# Side chains at the interface of an antibody Fv and RsfS

The target was the bacterial ribosomal silencing factor RsfS: MSKTVLKNLDLIAQTIYDKKGFNILALDVRDFSTMTDFYVIAEGNIDRHVKSIAKTIEEVMTLGGDELLHIEGIKAPDWLVMDYGEIIIHLFIPELRERYALEQLWQQAKIVDLHINVKEN

The starting Fv, numbered sequentially along each chain, was: VH: QVQLVQSGAEVKKPGASVKVSCKASGYNSKSPDQNWMRQAPGQGLEWMGWINLNSGETTYADKFQGRVTFTLDTSISTAYMELSRLRSDDTAVYYCARELKLLHWSAFYKWGQGTLVTVSS VL: DVVMTQSPLSLPVTLGQPASISCRSSQSLRITRYFNALHWYLQKPGQSPQLLIYLADIRAWGVPDRFSGSGSGTDFTLKISRVEAEDVGVYYCMQSLQEPFTFGQGTKLEIK

All structures and binding effects here were predicted by computation, and none was measured.

## The heavy-chain loops

The first design changed heavy alanine 107 to phenylalanine, and what we saw was much looser predicted binding. Heavy Ala107, in CDR-H3, had made no steady contact with the target, and the variant could not be placed with confidence. Lost contacts could not explain this, although the ring may have been too bulky for the loop. The starting design was retained.

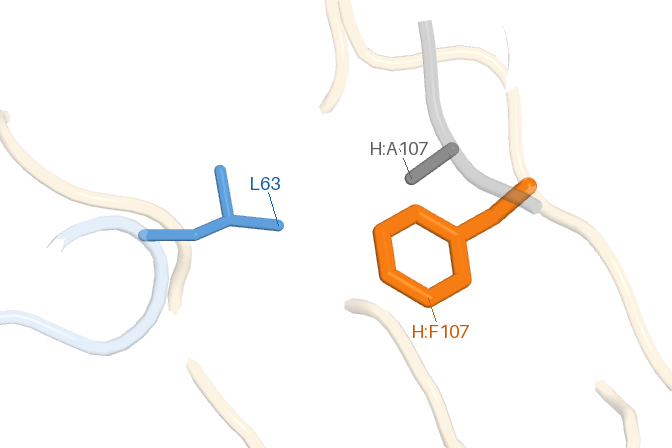
Heavy alanine 107 to phenylalanine near target Leu63, with the old side chain gray, the new one orange and the target blue. Here and below, any dashes link polar atoms that lie close in one sampled model; the text follows the consensus of the predictions, so the two can differ.

The modelled interaction benefited from changing heavy lysine 30 to asparagine. This CDR-H1 lysine had rested against target Glu59, but also lay near the like charge of target Lys55. The neutral asparagine packed against that lysine and hydrogen-bonded to target Ser52 and Thr56. Trading repulsion for hydrogen bonds probably accounted for the gain, and this became the best design so far.

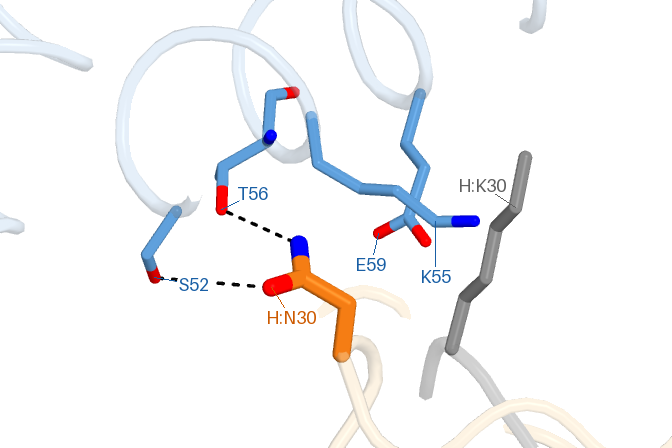
Heavy lysine 30 to asparagine, with target Ser52, Lys55, Thr56 and Glu59.

## Polar contacts across both chains

The next design combined light isoleucine 31 to leucine, arginine 33 to tyrosine, tyrosine 54 to phenylalanine and aspartate 57 to lysine, and it appeared to impair predicted binding severely. No reliable complex emerged. Previously, light Arg33 and Asp57 had formed salt bridges with target Asp10 and Lys7, respectively, while light Ile31 and Tyr54 had hydrogen-bonded to target Asn117 and Gly64. Placing a lysine opposite target Lys7 plausibly turned attraction into repulsion, but no single mutation could be blamed.

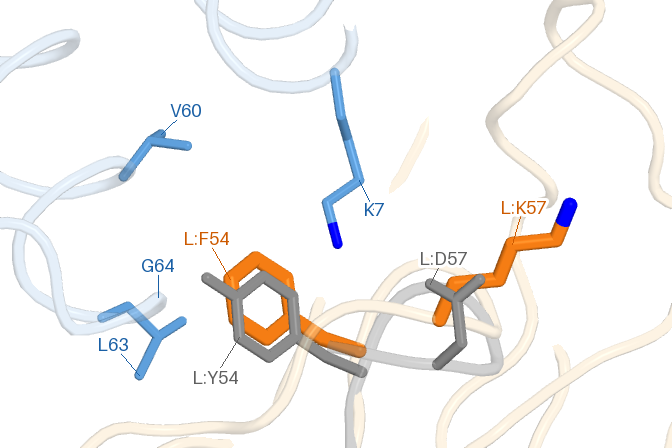
Light tyrosine 54 to phenylalanine and aspartate 57 to lysine, with target Lys7, Val60, Leu63 and Gly64.

After heavy asparagine 28 to serine, leucine 103 to serine and histidine 104 to asparagine, together with light tryptophan 61 to asparagine, the binder showed a gain in predicted affinity over the best design so far. All four mutations were carried forward.

Heavy Leu103 had laid a nonpolar side chain against target Asp18 and Glu120. Serine kept the backbone hydrogen bond to target Asp18 and added side-chain bonds to target Gln14 and Asp18, seemingly a better match for this polar patch. Heavy Ser28 bonded through its backbone to target Lys55, which the asparagine had only grazed. Heavy Asn104 still engaged target Asn117, although light Ile31 lost its bond to that residue. Light Asn61, like the tryptophan, made a backbone-to-backbone bond with target Leu63 and lay against target Gly65. This design alone could not show which mutation helped.

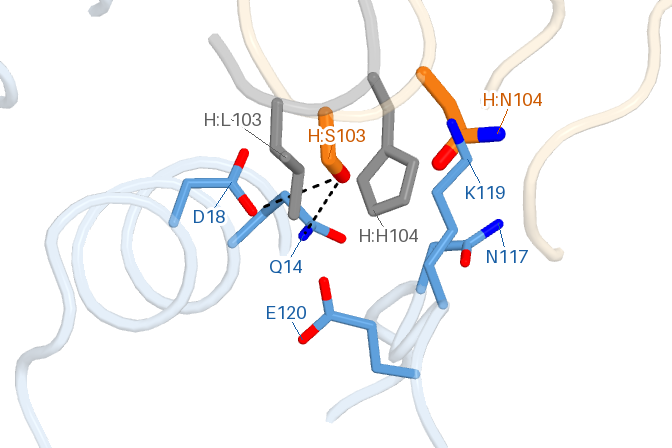
Heavy leucine 103 to serine and histidine 104 to asparagine, with target Gln14, Asp18, Asn117, Lys119 and Glu120.

The heavy serine 28 to asparagine variant brought no predicted gain and no loss. The backbone bond to target Lys55 gave way to a glancing contact, which suggested that this bond contributed little. Heavy Ser28 stayed.

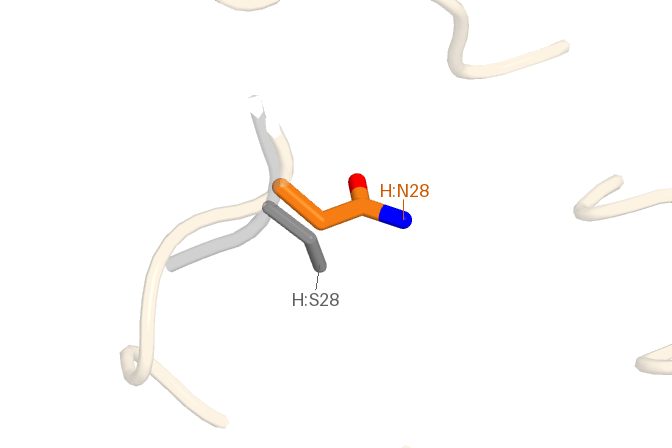
Heavy serine 28 to asparagine, with no target residue near enough to be drawn.

For the design combining heavy serine 29 to glycine and asparagine 104 to valine with light isoleucine 58 to aspartate and asparagine 61 to tryptophan, computed affinity fell far below that of the best design so far. Its placement on the target was uncertain. Heavy Ser29 and Asn104 had hydrogen-bonded to target Glu59 and Asn117, and neither replacement had a polar side chain to do so. Light Ile58 had only skimmed the target, and tryptophan at light 61 had been tolerated earlier. Lost hydrogen bonds or the new charge may have mattered, but their effects were not separated.

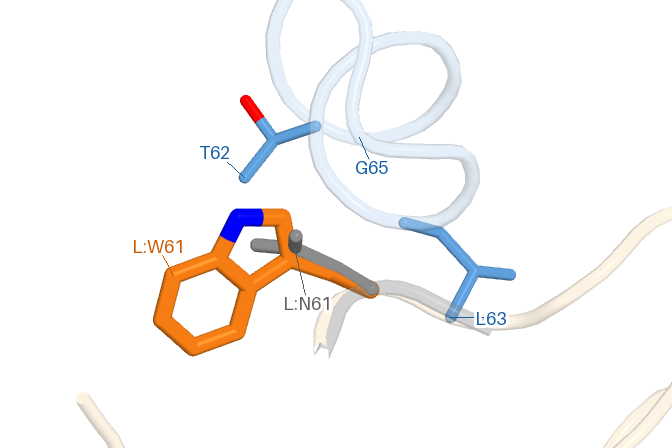
Light asparagine 61 to tryptophan, with target Thr62, Leu63 and Gly65.

## CDR-L1 and the target's N-terminal helix

When light tyrosine 34 to threonine was introduced, we saw much looser modelled binding. The tyrosine had spread across target Lys3, Leu6 and Lys7. Threonine kept the packing with target Lys7 and gained a hydrogen bond to target Asp10, while neighbouring light Arg33 lost its salt bridge to that aspartate and its bond to the backbone of target Asp113. The ring apparently both covered the helix and supported its neighbour, and a new hydrogen bond did not make up for it.

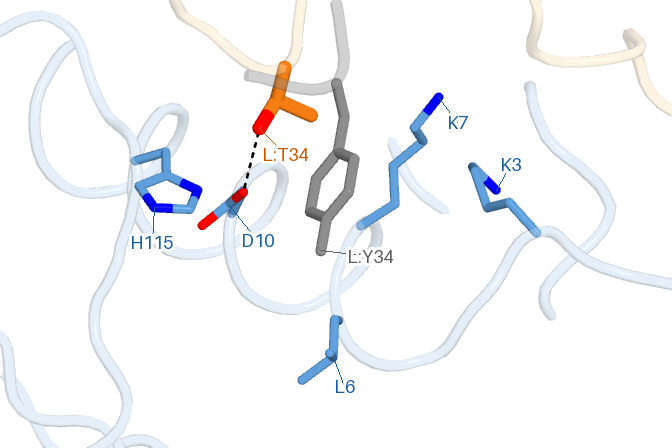
Light tyrosine 34 to threonine, with target Lys3, Leu6, Lys7, Asp10 and His115.

The predicted interaction suffered badly with light arginine 33 to lysine, tyrosine 34 to glutamate, tyrosine 54 to asparagine and isoleucine 58 to arginine. With no trustworthy structure, only the old contacts offered clues. The design removed the rings that had covered the N-terminal helix and target Leu63 and Gly64. Lysine kept the charge of light Arg33, but lacked the branched group that may have let it span target Asp10 and Asp113. Any of these changes, or the added charge at light 58, could have contributed.

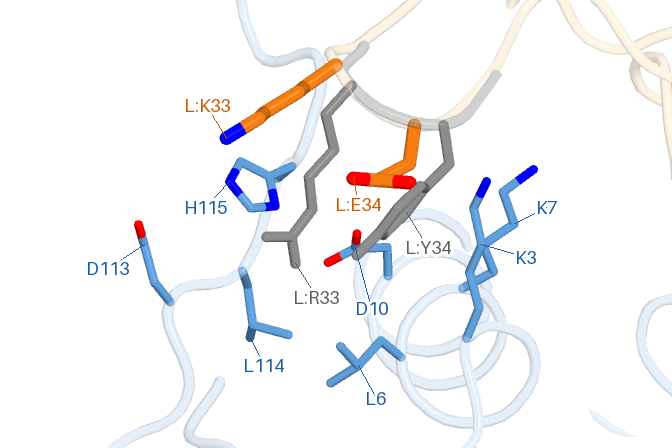
Light tyrosine 34 to glutamate and arginine 33 to lysine, with target residues including Lys7, Asp10, Asp113 and His115.

## Hydrogen bonds from CDR-H1 and CDR-H3

Heavy serine 29 to threonine was modelled next, and it appeared to leave binding essentially unaffected. Serine had hydrogen-bonded to target Glu59, which threonine hardly reached. Heavy Ser28 also lost its bond to target Lys55, and heavy Asn30 its bond to the backbone of target Ser52. These bonds therefore seemed dispensable, and the best design so far was unchanged.

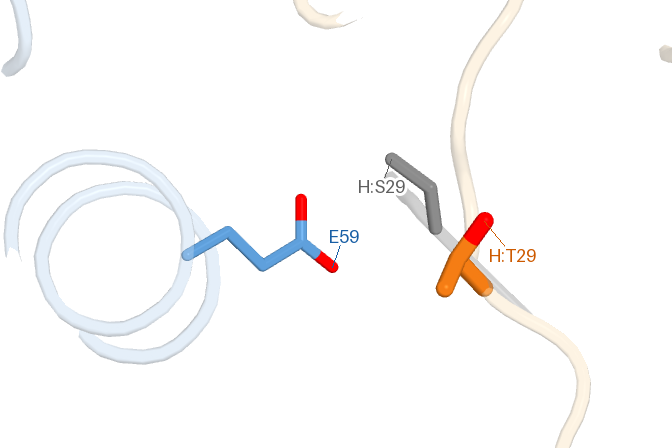
Heavy serine 29 to threonine, with target Glu59.

After heavy asparagine 104 to histidine, the binder showed a gain in computed affinity and became the best design so far. Histidine, the starting residue here, still packed against and bonded to target Asn117, and it also hydrogen-bonded to the backbone of target Lys119. Heavy Ser103 gained packing with target Asp18 and a backbone bond to target Asn121, while light Ile31 recovered its bond to target Asn117. The larger ring may have helped settle the target's C-terminal loop against both chains.

Since reversing the mutation at heavy 104 helped and reversing the one at heavy 28 was neutral, the earlier combined gain probably came from heavy Ser103, light Asn61 or both.

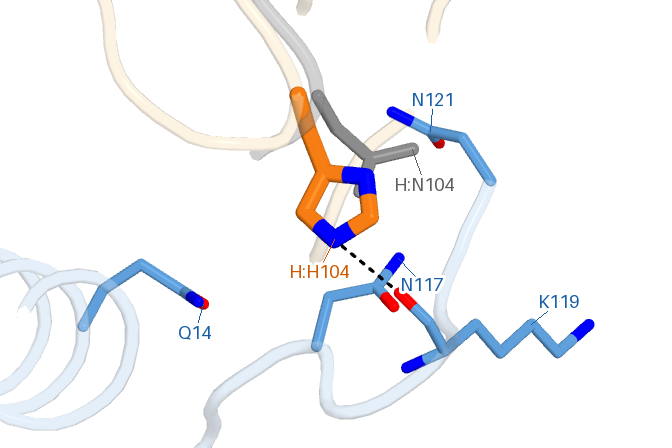
Heavy asparagine 104 to histidine, with target Gln14, Asn117, Lys119 and Asn121.

The heavy asparagine 30 to serine variant gave neither gain nor loss in predicted binding. Serine gave up the bonds to target Ser52, kept the contacts with target Lys55 and Thr56, and added a side-chain bond to target Glu59. The exchange seemed even, suggesting that either small, neutral, polar residue suited this helix. Heavy Asn30 was retained.

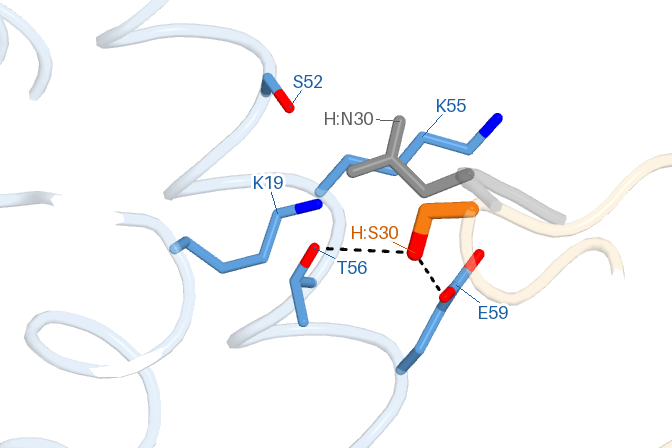
Heavy asparagine 30 to serine, with target Lys19, Ser52, Lys55, Thr56 and Glu59.

## Nonpolar side chains at the interface

For the light phenylalanine 35 to serine variant, predicted affinity fell steeply relative to the best design so far. The ring had nestled against target Lys7, Asp10 and Leu11, and without it no dependable binding geometry was found. Serine was probably too small and polar to cover the leucine and the carbon stems of its charged neighbours.

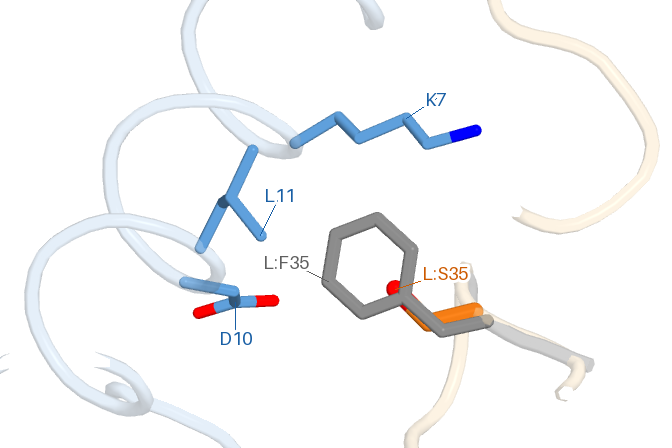
Light phenylalanine 35 to serine, with target Lys7, Asp10 and Leu11.

When heavy asparagine 30 to valine and leucine 102 to proline were introduced with light tyrosine 54 to glycine and alanine 60 to valine, we saw far looser computed binding. The new contacts could not be established. Valine could not reproduce the side-chain hydrogen bonds of heavy Asn30, and proline may have distorted CDR-H3 where heavy Leu102 had pressed against target Thr15 and Asp18. Glycine removed the ring beside target Leu63, a residue that light Ala60 had merely brushed. The individual costs remained unknown.

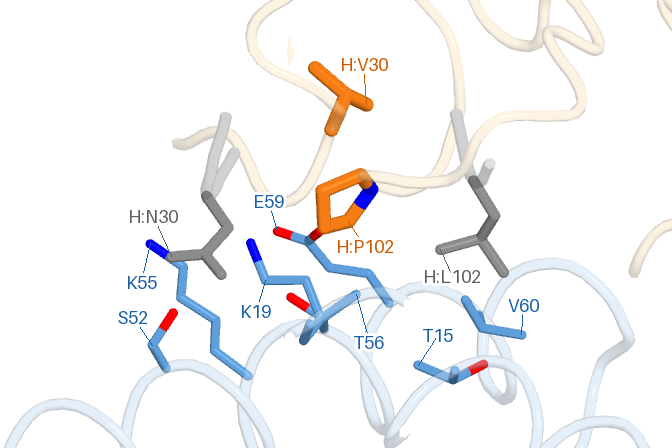
Heavy asparagine 30 to valine and leucine 102 to proline, overlaid on the earlier design's pose, with target residues including Thr15, Ser52, Thr56 and Glu59.

The modelled interaction suffered greatly from light isoleucine 31 to leucine. Isoleucine had packed against target Asn117 and bonded to it through the backbone, whereas leucine scarcely met it. Farther away, heavy Ser28 and Asn30 lost backbone bonds to target Lys55 and Glu59, and heavy Ser103 lost its packing with target Asp18. These isomers differ only in where they branch, so a small change of shape may have shifted how the whole Fv sat.

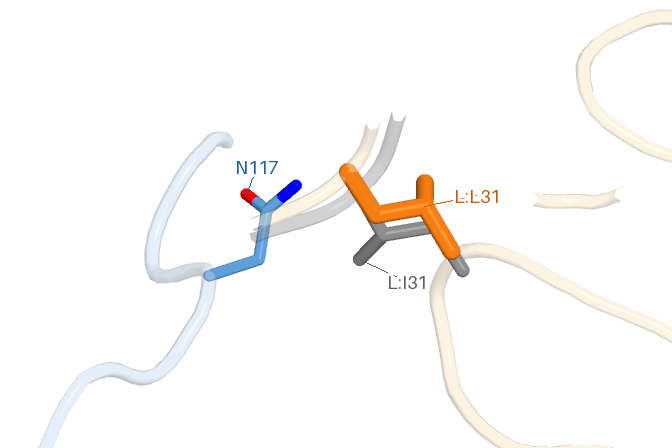
Light isoleucine 31 to leucine, with target Asn117.

Another design combined light isoleucine 31 to asparagine, tyrosine 34 to glutamine, phenylalanine 35 to aspartate and tyrosine 54 to threonine, and it appeared to weaken predicted binding drastically. It yielded no convincing complex. Side chains that had packed against target Asn117, the N-terminal helix and target Leu63 all became more polar, and light Asp35 would have faced the like charge of target Asp10. The result agreed with the single mutations at light 31, 34 and 35, without isolating light 54.

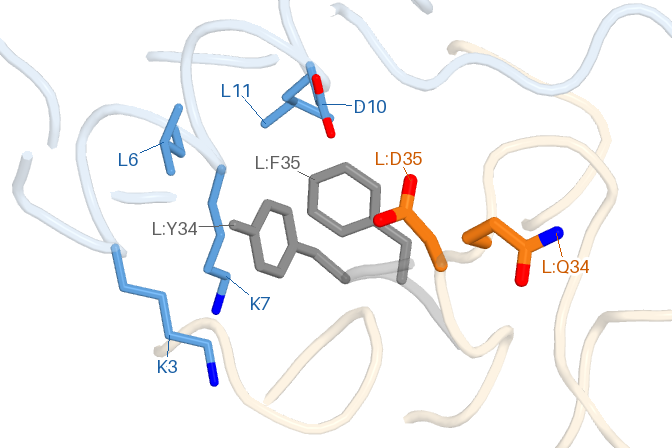
Light phenylalanine 35 to aspartate and tyrosine 34 to glutamine, overlaid on the earlier design's pose, with target Lys3, Leu6, Lys7, Asp10 and Leu11.

After light leucine 55 to tryptophan, the binder showed a large loss in predicted affinity relative to the best design so far. This CDR-L2 leucine had made only faint contact with target Leu11, and the variant could not be positioned reliably. So slight a contact did not explain the loss, but the much larger indole may have crowded the interface.

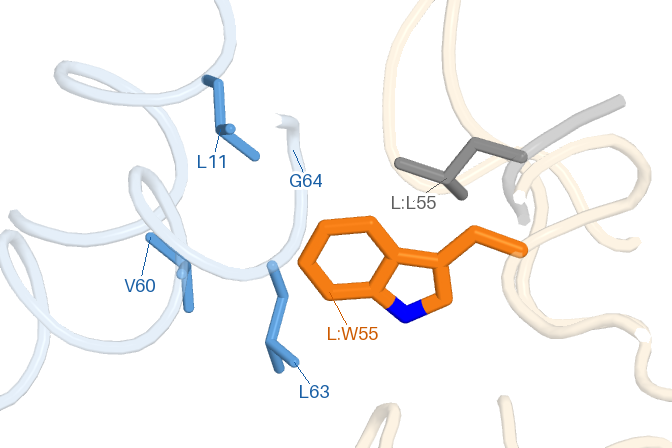
Light leucine 55 to tryptophan, with target Leu11, Val60, Leu63 and Gly64.

## The whole interface

The best design overall carried heavy asparagine 28 to serine, lysine 30 to asparagine and leucine 103 to serine, plus light tryptophan 61 to asparagine. Its complex was modelled with confidence, and its predicted binding was far better than that of the start.

Its sequence was: VH: QVQLVQSGAEVKKPGASVKVSCKASGYSSNSPDQNWMRQAPGQGLEWMGWINLNSGETTYADKFQGRVTFTLDTSISTAYMELSRLRSDDTAVYYCARELKLSHWSAFYKWGQGTLVTVSS VL: DVVMTQSPLSLPVTLGQPASISCRSSQSLRITRYFNALHWYLQKPGQSPQLLIYLADIRANGVPDRFSGSGSGTDFTLKISRVEAEDVGVYYCMQSLQEPFTFGQGTKLEIK

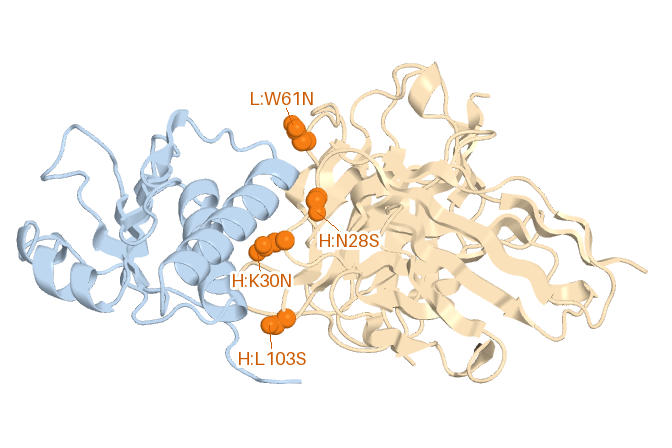
The final complex, with the target pale blue, the binder pale orange and side chains that differ from the start as orange spheres.

On the light chain, the predictions favored aromatic Tyr34 and Phe35 against the target's N-terminal helix, and beta-branched Ile31 against target Asn117. Single mutations supported each. Light Arg33 and Asp57 complemented the charges of target Asp10 and Lys7, light Tyr54 covered target Leu63, and heavy Leu102 met target Thr15, although these were changed only in groups. Heavy Leu100, heavy Tyr109 and light Leu51 also surrounded target Leu63 but were never varied.

On the heavy chain, the predictions favored a small, neutral hydrogen-bonding residue at position 30 and histidine at 104, facing the target's C-terminal loop. Less certainly, they favored serine at heavy 103 beside target Asp18. Heavy 28 and 29 tolerated modest polar swaps. The predictions argued against a positive charge near target Lys55, against replacing the CDR-L1 rings with small polar side chains, and against bulky aromatics at heavy 107 or light 55, where sparse contact with the target did not necessarily mean spare room.